Nanobody design against V-type ATP synthase subunit F

A phenylalanine, one residue from the C-terminus, is the lone aromatic side chain in this binding site on Ignicoccus V-type ATP synthase subunit F. The binder is a 120-residue nanobody (VHH). All structures here are predicted, and every outcome is computed from them rather than measured.

Target sequence: MEEGKVYVITDDITCPLFRLIGASVVRTKDPEETMKALKELIKRPDVAMVMVSYDVAVGKEEEIRNLAAEISKPVITLIPGRVHKPPKLDPNKVLLRALGFG

Starting nanobody: QVQLVETGGGLVQAGGSLRLSCAASGNISSILAMGWFRQAPGKQRELVAAILSTGYTIYADSVKGRFTISRDNTKGSVYLQMNSLKPEDTAVYYCAARTFGDGRWLGGYWGRGTQVTVSS

A model of the two together, with the target as the first chain:
């Protein structure tokens, strides 16, 4: 993974995970706003990774996974939100996998 | 920039223990995650264990219950306590670090590796 900026797309700016990584936050209110923001970030050559909260991706999860599989940069991953958490999905484990540990 | 140096490898009989250490130098405050990989002859390098700066850990299924990863954030050191060693654990063990700072991914780093040999 090449050096570059890390973004989080979320409606919750207080999540401890975002503070751990110091990521730049793009605040969105719904999945359509999220897809617009994601598509703009993908175009930027200085972006290495985009994390997307499930809370702002409802109904767009598979579209986001397909996009993540199609492109190699930035790395795109879905992370658990406050409300929408897939079973057994731990945000720390997701972060480690995105960093190449899993 | 981070440099990693592994120590603690060697020859041990099956059922024995070893403790690996990895010392980081350079921009250690940028290290978000550290871990251990291993590579046996003719095999691909595989994850053994990893740890976040918060202390959160993951392990490969093959080592759960036998190996324990820990870290000292202030020294930039990571450790791997290996108990109940088996001949299948024979490999070169590599320390890895993933660095992040000021909202940026700064890169990944590898050590030179240390040989662990477990005799039957």
């Amino acid at each position: 993974m090449e050096e570059g900026k890390v973004y989080v797309i979320t409606d919750d700016i207080t999540c401890p995970l975002f503070r751990l990584i110091g990521a730049s936050v793009v605040r969105t209110k719904d999945p359509e706003e999220t897809m617009k923001a994601l598509k703009e970030l993908i175009k930027r050559p200085d972006v290495a990774m985009v994390m997307v909260s499930y809370d702002v991706a409802v109904g767009k999860e598979e579209e986001i996974r397909n996009l993540a599989a199609e492109i190699s940069k930035p790395v795109i991953t879905l992370i658990p939100g406050r409300v929408h958490k897939p079973p057994k999905l731990d945000p720390n484990k997701v972060l480690l996998r995105a960093l190449g540990f899993g | 920039q981070v440099q990693l140096v592994e120590t603690g490898g060697g020859l041990v009989q099956a059922g024995g223990s070893l403790r690996l250490s990895c010392a980081a130098s350079g921009n250690i405050s940028s290290i978000l995650a550290m871990g251990w990989f291993r590579q046996a002859p003719g095999k691909q390098r595989e994850l053994v264990a990893a740890i976040l700066s918060t202390g959160y850990t993951i392990y490969a299924d093959s080592v759960k219950g036998r190996f324990t990863i820990s870290r000292d954030n202030t020294k930039g050191s990571v450790y791997l306590q290996m108990n109940s060693l088996k001949p299948e654990d024979t490999a070169v063990y590599y320390c890895a670090a993933r660095t992040f700072g000021d909202g940026r991914w700064l890169g990944g780093y590898w050590g030179r590796g240390t040989q662990v040999t477990v005799s039957s």

Numbering runs sequentially along each chain, not by an antibody scheme. Initially, the nanobody's framework and CDR residues surround target Phe101, CDR2 meets the helix around target Leu96, and CDR3 pairs with the strand at target Gly4 to Val6. Each step mutates the working design, the best nanobody so far, and is compared with it.

Step 1. With Thr54→Asp and Tyr56→Asn in CDR2, the design ranks lower. Thr54 rests against target Leu20, while Tyr56 hydrogen-bonds to target Asp90 and lies across Asn92, Lys93 and Leu96. The variant cannot be placed reliably. Either a charge beside leucine or the loss of the ring could be responsible.

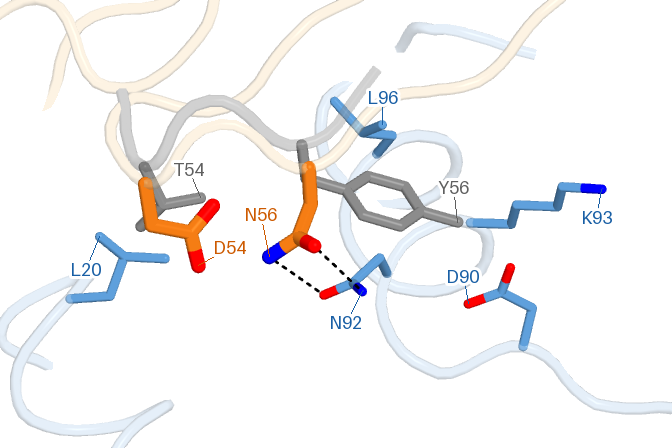
Thr54→Asp and Tyr56→Asn near target Leu20, Asp90 and Leu96, with old side chains gray, new ones orange and target residues blue. Here and below, any dashes link polar atoms that lie close in one sampled model; the discussion ignores those that don't recur across predictions.

Step 2. The predicted effect of Leu52→Ser in CDR2 and Leu106→Phe in CDR3 is negative. Leu52 fits against target Asn92, Leu95 and Leu96, and Leu106 touches target Glu3. No dependable complex emerges. Serine probably covers the helix poorly, although the phenylalanine may also contribute.

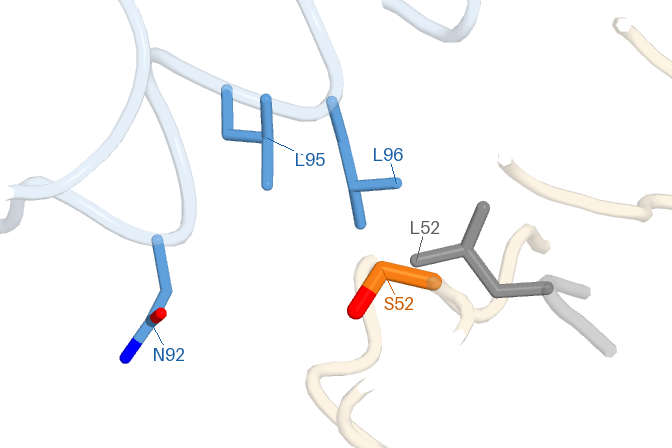
Leu52→Ser beside target Asn92, Leu95 and Leu96.

Step 3. Trp105→Phe in CDR3 ranks higher and enters the working design. Phenylalanine gives up tryptophan's hydrogen bond to the target Met1 backbone and trades contact with target Glu3 for Glu2. It still touches Met1 and Leu99 and keeps the backbone pairing with Gly4. The smaller ring presumably fits this space better.

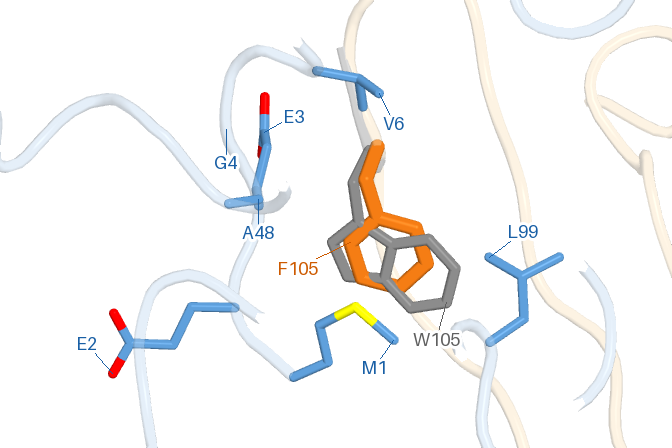
Trp105→Phe among target Met1, Glu2, Glu3, Gly4 and Leu99.

Step 4. Ala33→Leu in CDR1 has a strongly negative predicted effect. Alanine's methyl group lies directly against target Phe101, and with leucine the binding mode becomes uncertain. The larger side chain probably takes up room that the target's ring needs.

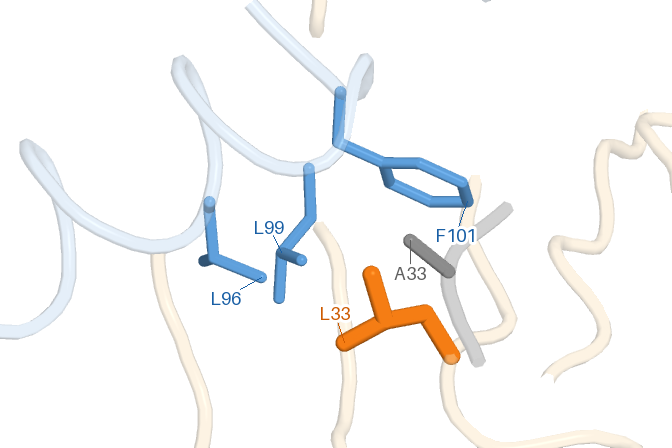
Ala33→Leu near target Leu96, Leu99 and Phe101.

Step 5. For Ala50→Pro in CDR2 together with Ala96→Ser in CDR3, the predicted effect is positive, and both are kept. Each position still touches target Phe101, and proline also reaches target Leu96. Nanobody Ile58 shifts from those residues to target Lys93. Proline may fill the nonpolar space more snugly, but its share of the gain cannot be separated from serine's.

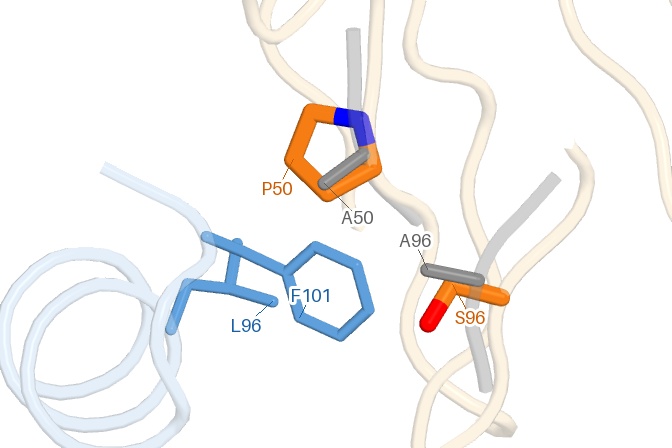
Ala50→Pro and Ala96→Ser with target Leu96 and Phe101.

Step 6. Tyr56→Trp and the CDR3 mutation Gly101→Arg leave the ranking essentially unchanged, so neither is adopted. Tryptophan loses the hydrogen bond to target Asp90 but covers the same surface and adds Lys93. Nanobody position 101 makes no lasting contact as either residue. Elsewhere, nanobody Leu52 slips off target Leu95, and nanobody Phe100 off target Ile21.

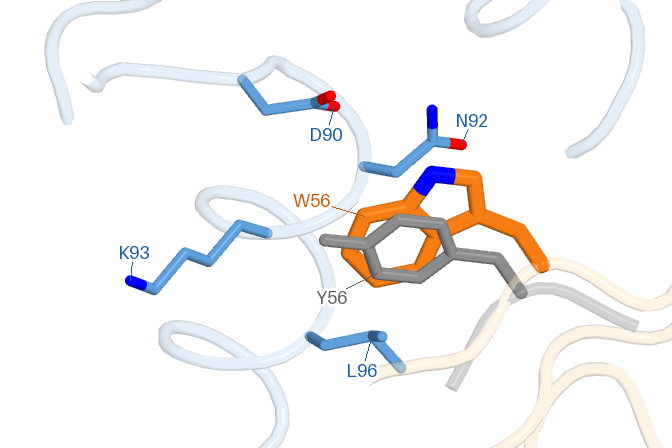
Tyr56→Trp against target Asp90, Asn92, Lys93 and Leu96.

Step 7. Gly103→Ser in CDR3 ranks far lower. The glycine forms backbone hydrogen bonds with target Val6 and Gly22, whereas the serine variant has no reliable placement. So close an approach may leave no room for a side chain, or may need a backbone shape that favors glycine.

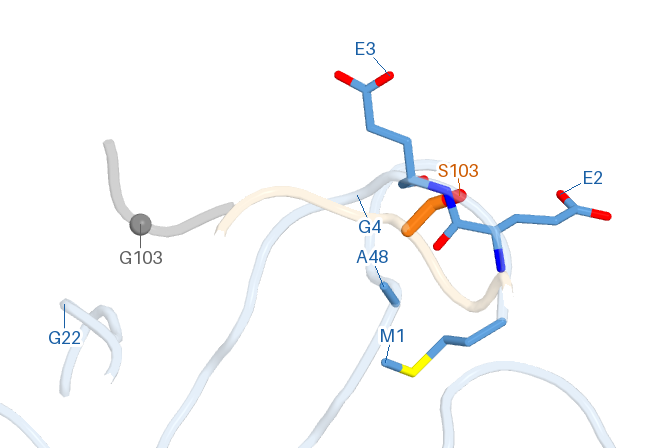
Gly103→Ser, laid onto the earlier design's pose, near target Glu3, Gly4 and Gly22.

Step 8. Gly103→Lys also has a strongly negative predicted effect. Lysine could in principle pair with nearby target acids, yet no trustworthy complex replaces the one with glycine's backbone bonds. With small and long side chains faring alike, the position seems to need glycine itself.

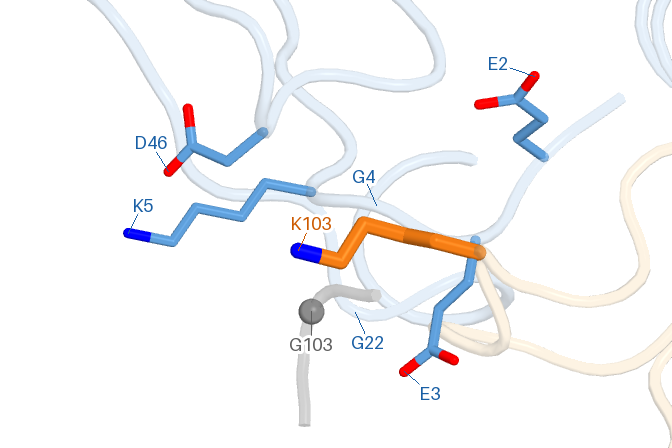
Gly103→Lys, laid onto the earlier design's pose, near target Glu2, Glu3, Gly22 and Asp46.

Step 9. Combining Thr54→Val with Phe105→Ile ranks the design far lower. Thr54's contact with target Leu20 and Phe105's with target Met1, Glu2 and Leu99 give way to an uncertain arrangement. Valine retains threonine's shape, so exchanging a flat ring for branched isoleucine looks more disruptive, but neither mutation is tested alone.

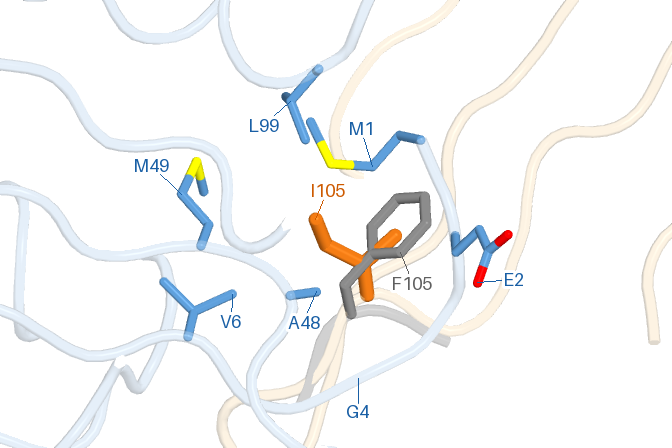
Phe105→Ile among target Met1, Glu2, Gly4 and Leu99.

Step 10. The predicted effect is negative for Met34→Ile in CDR1 with Leu52→Gln. Position 34 only grazes target Phe101 before and after. Glutamine gains a hydrogen bond to the target Asn92 backbone and keeps Leu96, but loses Leu95, while nanobody Ser96 leaves target Phe101. The polar bond may not repay the lost nonpolar packing.

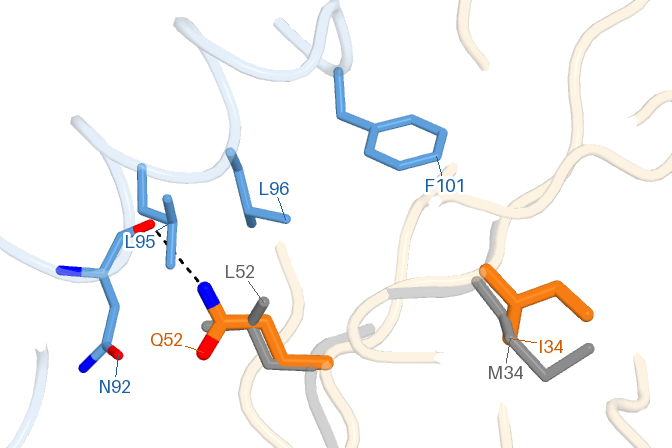
Met34→Ile and Leu52→Gln with target Asn92, Leu95, Leu96 and Phe101.

Step 11. Tyr56→Arg ranks far lower. Arginine might seem a natural partner for target Asp90, but the model finds no settled position for this nanobody. Tyrosine also covers target Asn92 and Leu96, which a flexible, charged chain probably does poorly, especially near the like charge of target Lys93.

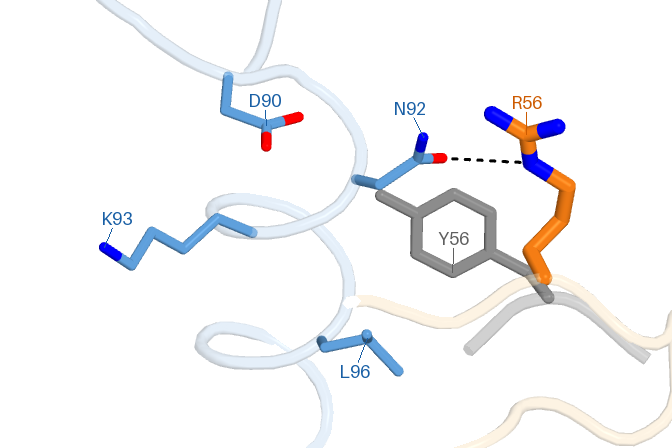
Tyr56→Arg beside target Asp90, Asn92, Lys93 and Leu96.

Step 12. Leu52→Ile with Tyr56→Phe has a neutral predicted effect, and the working design stands. Isoleucine holds target Asn92 and Leu96 but not Leu95. Phenylalanine cannot hydrogen-bond to target Asp90, yet keeps tyrosine's packing and adds Lys93. Together with step 6, this suggests that the ring matters more than its hydroxyl.

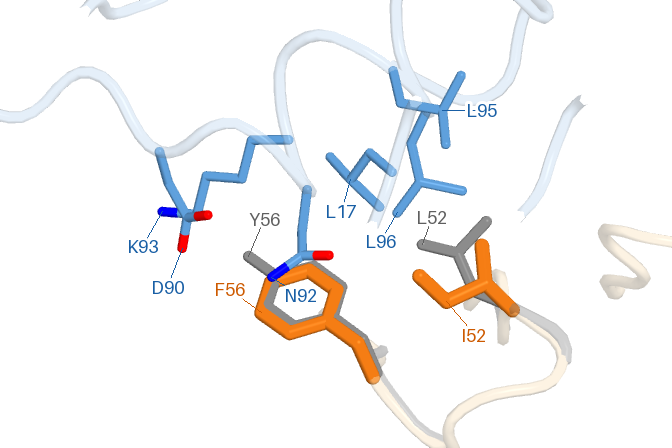
Leu52→Ile and Tyr56→Phe along target Asp90, Asn92, Leu95 and Leu96.

Step 13. A lower rank follows Ser96→Gly and Arg98→Ile in CDR3. Glycine scarcely reaches target Phe101, which serine touches. Isoleucine preserves arginine's packing against target Leu99 and Phe101 but cannot make its hydrogen bond to the Leu99 backbone. Either loss could loosen the hold on the target's tail.

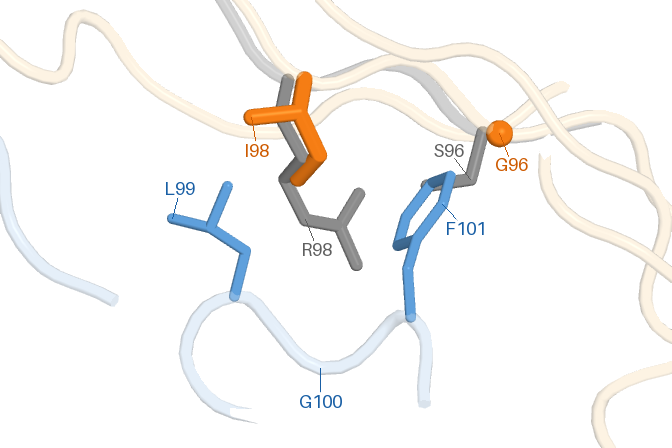
Ser96→Gly and Arg98→Ile near target Leu99, Gly100 and Phe101.

Step 14. Leu32→Phe in CDR1 and Ser53→Gly in CDR2 have a negative predicted effect. Phenylalanine keeps leucine's contacts with target Leu20 and Ile21 and extends to Leu95 and Leu99. However, position 53 loses its faint touch on target Leu20, nanobody Thr54 leaves that residue too, and nanobody Leu52 leaves target Leu95. The ring may crowd CDR2, or glycine may loosen it.

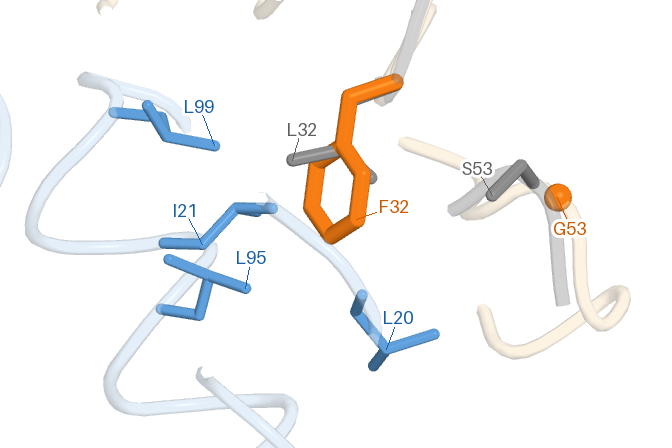
Leu32→Phe and Ser53→Gly near target Leu20, Ile21, Leu95 and Leu99.

Step 15. With Leu32→Lys and Leu106→Arg, the design ranks higher, and both mutations are carried forward. Lysine gives up leucine's packing on target Leu20 and Ile21, merely brushing Leu20. Arginine turns a marginal contact with target Glu3 into a salt bridge, and nanobody Tyr56 regains target Lys93. The charge pair is the likeliest source of the gain, though it is not isolated.

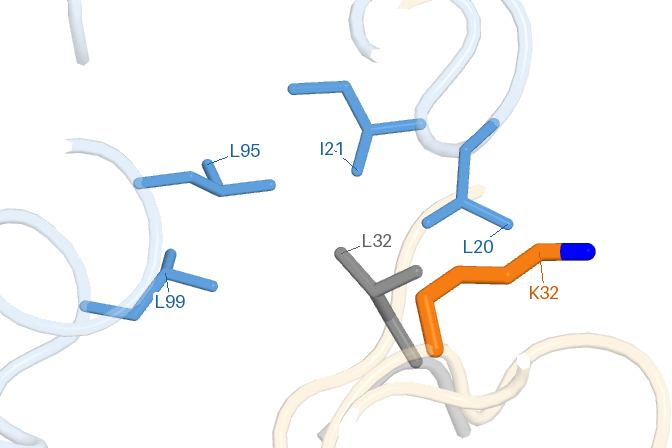
Leu32→Lys beside target Leu20, Ile21, Leu95 and Leu99.

Step 16. Tyr56→Trp paired with Arg106→Leu ranks far lower. The salt bridge to target Glu3 disappears, and tryptophan moves from target Asp90 and Lys93 toward Leu95. The rest of CDR2 shifts too, with Leu52 leaving target Asn92 and Leu96, and Thr54 leaving target Leu20. Since tryptophan is tolerated in step 6, the lost arginine is suspect, but the changed background prevents a firm assignment.

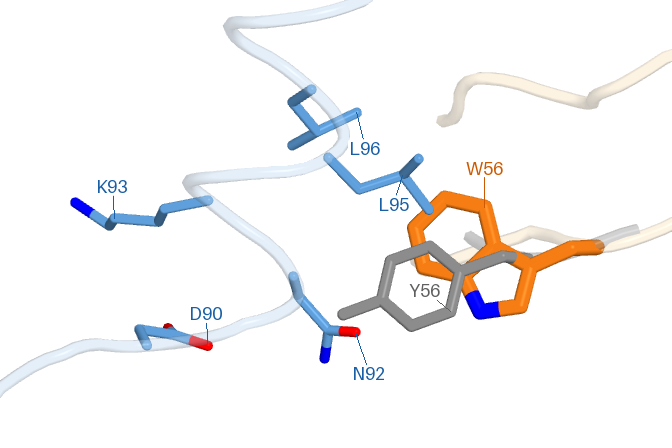
Tyr56→Trp near target Asp90, Asn92, Lys93, Leu95 and Leu96.

The best design is the one from step 15, carrying Leu32→Lys, Ala50→Pro, Ala96→Ser, Trp105→Phe and Leu106→Arg. It ranks far higher than the start, and its interface is predicted with confidence.

Final nanobody: QVQLVETGGGLVQAGGSLRLSCAASGNISSIKAMGWFRQAPGKQRELVAPILSTGYTIYADSVKGRFTISRDNTKGSVYLQMNSLKPEDTAVYYCSARTFGDGRFRGGYWGRGTQVTVSS

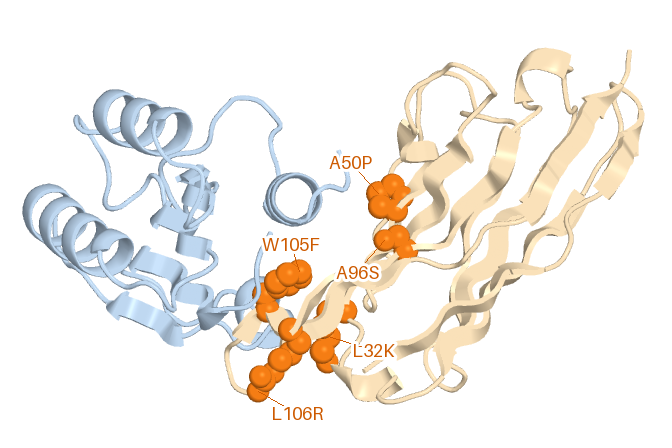
The final complex, with the target pale blue, the nanobody pale orange and side chains that differ from the start as orange spheres.

The predictions favor a close-fitting pocket for target Phe101, lined by nanobody Ala33, Phe37, Leu47 and Pro50, with Arg98 alongside bonding to the target Leu99 backbone. Against the target's Asp90 to Leu96 stretch, they favor leucine or isoleucine at nanobody position 52 and an aromatic ring at 56, with tyrosine the best supported. Along the target's N-terminal strand, they favor nanobody Gly103 for backbone pairing, phenylalanine over tryptophan at 105, and arginines at 104 and 106 facing target Glu3.

The predictions argue against bulk at nanobody position 33, a side chain at 103 and arginine at 56. Less firmly, because these mutations come in pairs, they disfavor polar residues at 52, aspartate at 54, asparagine at 56, and isoleucine at 98 or 105.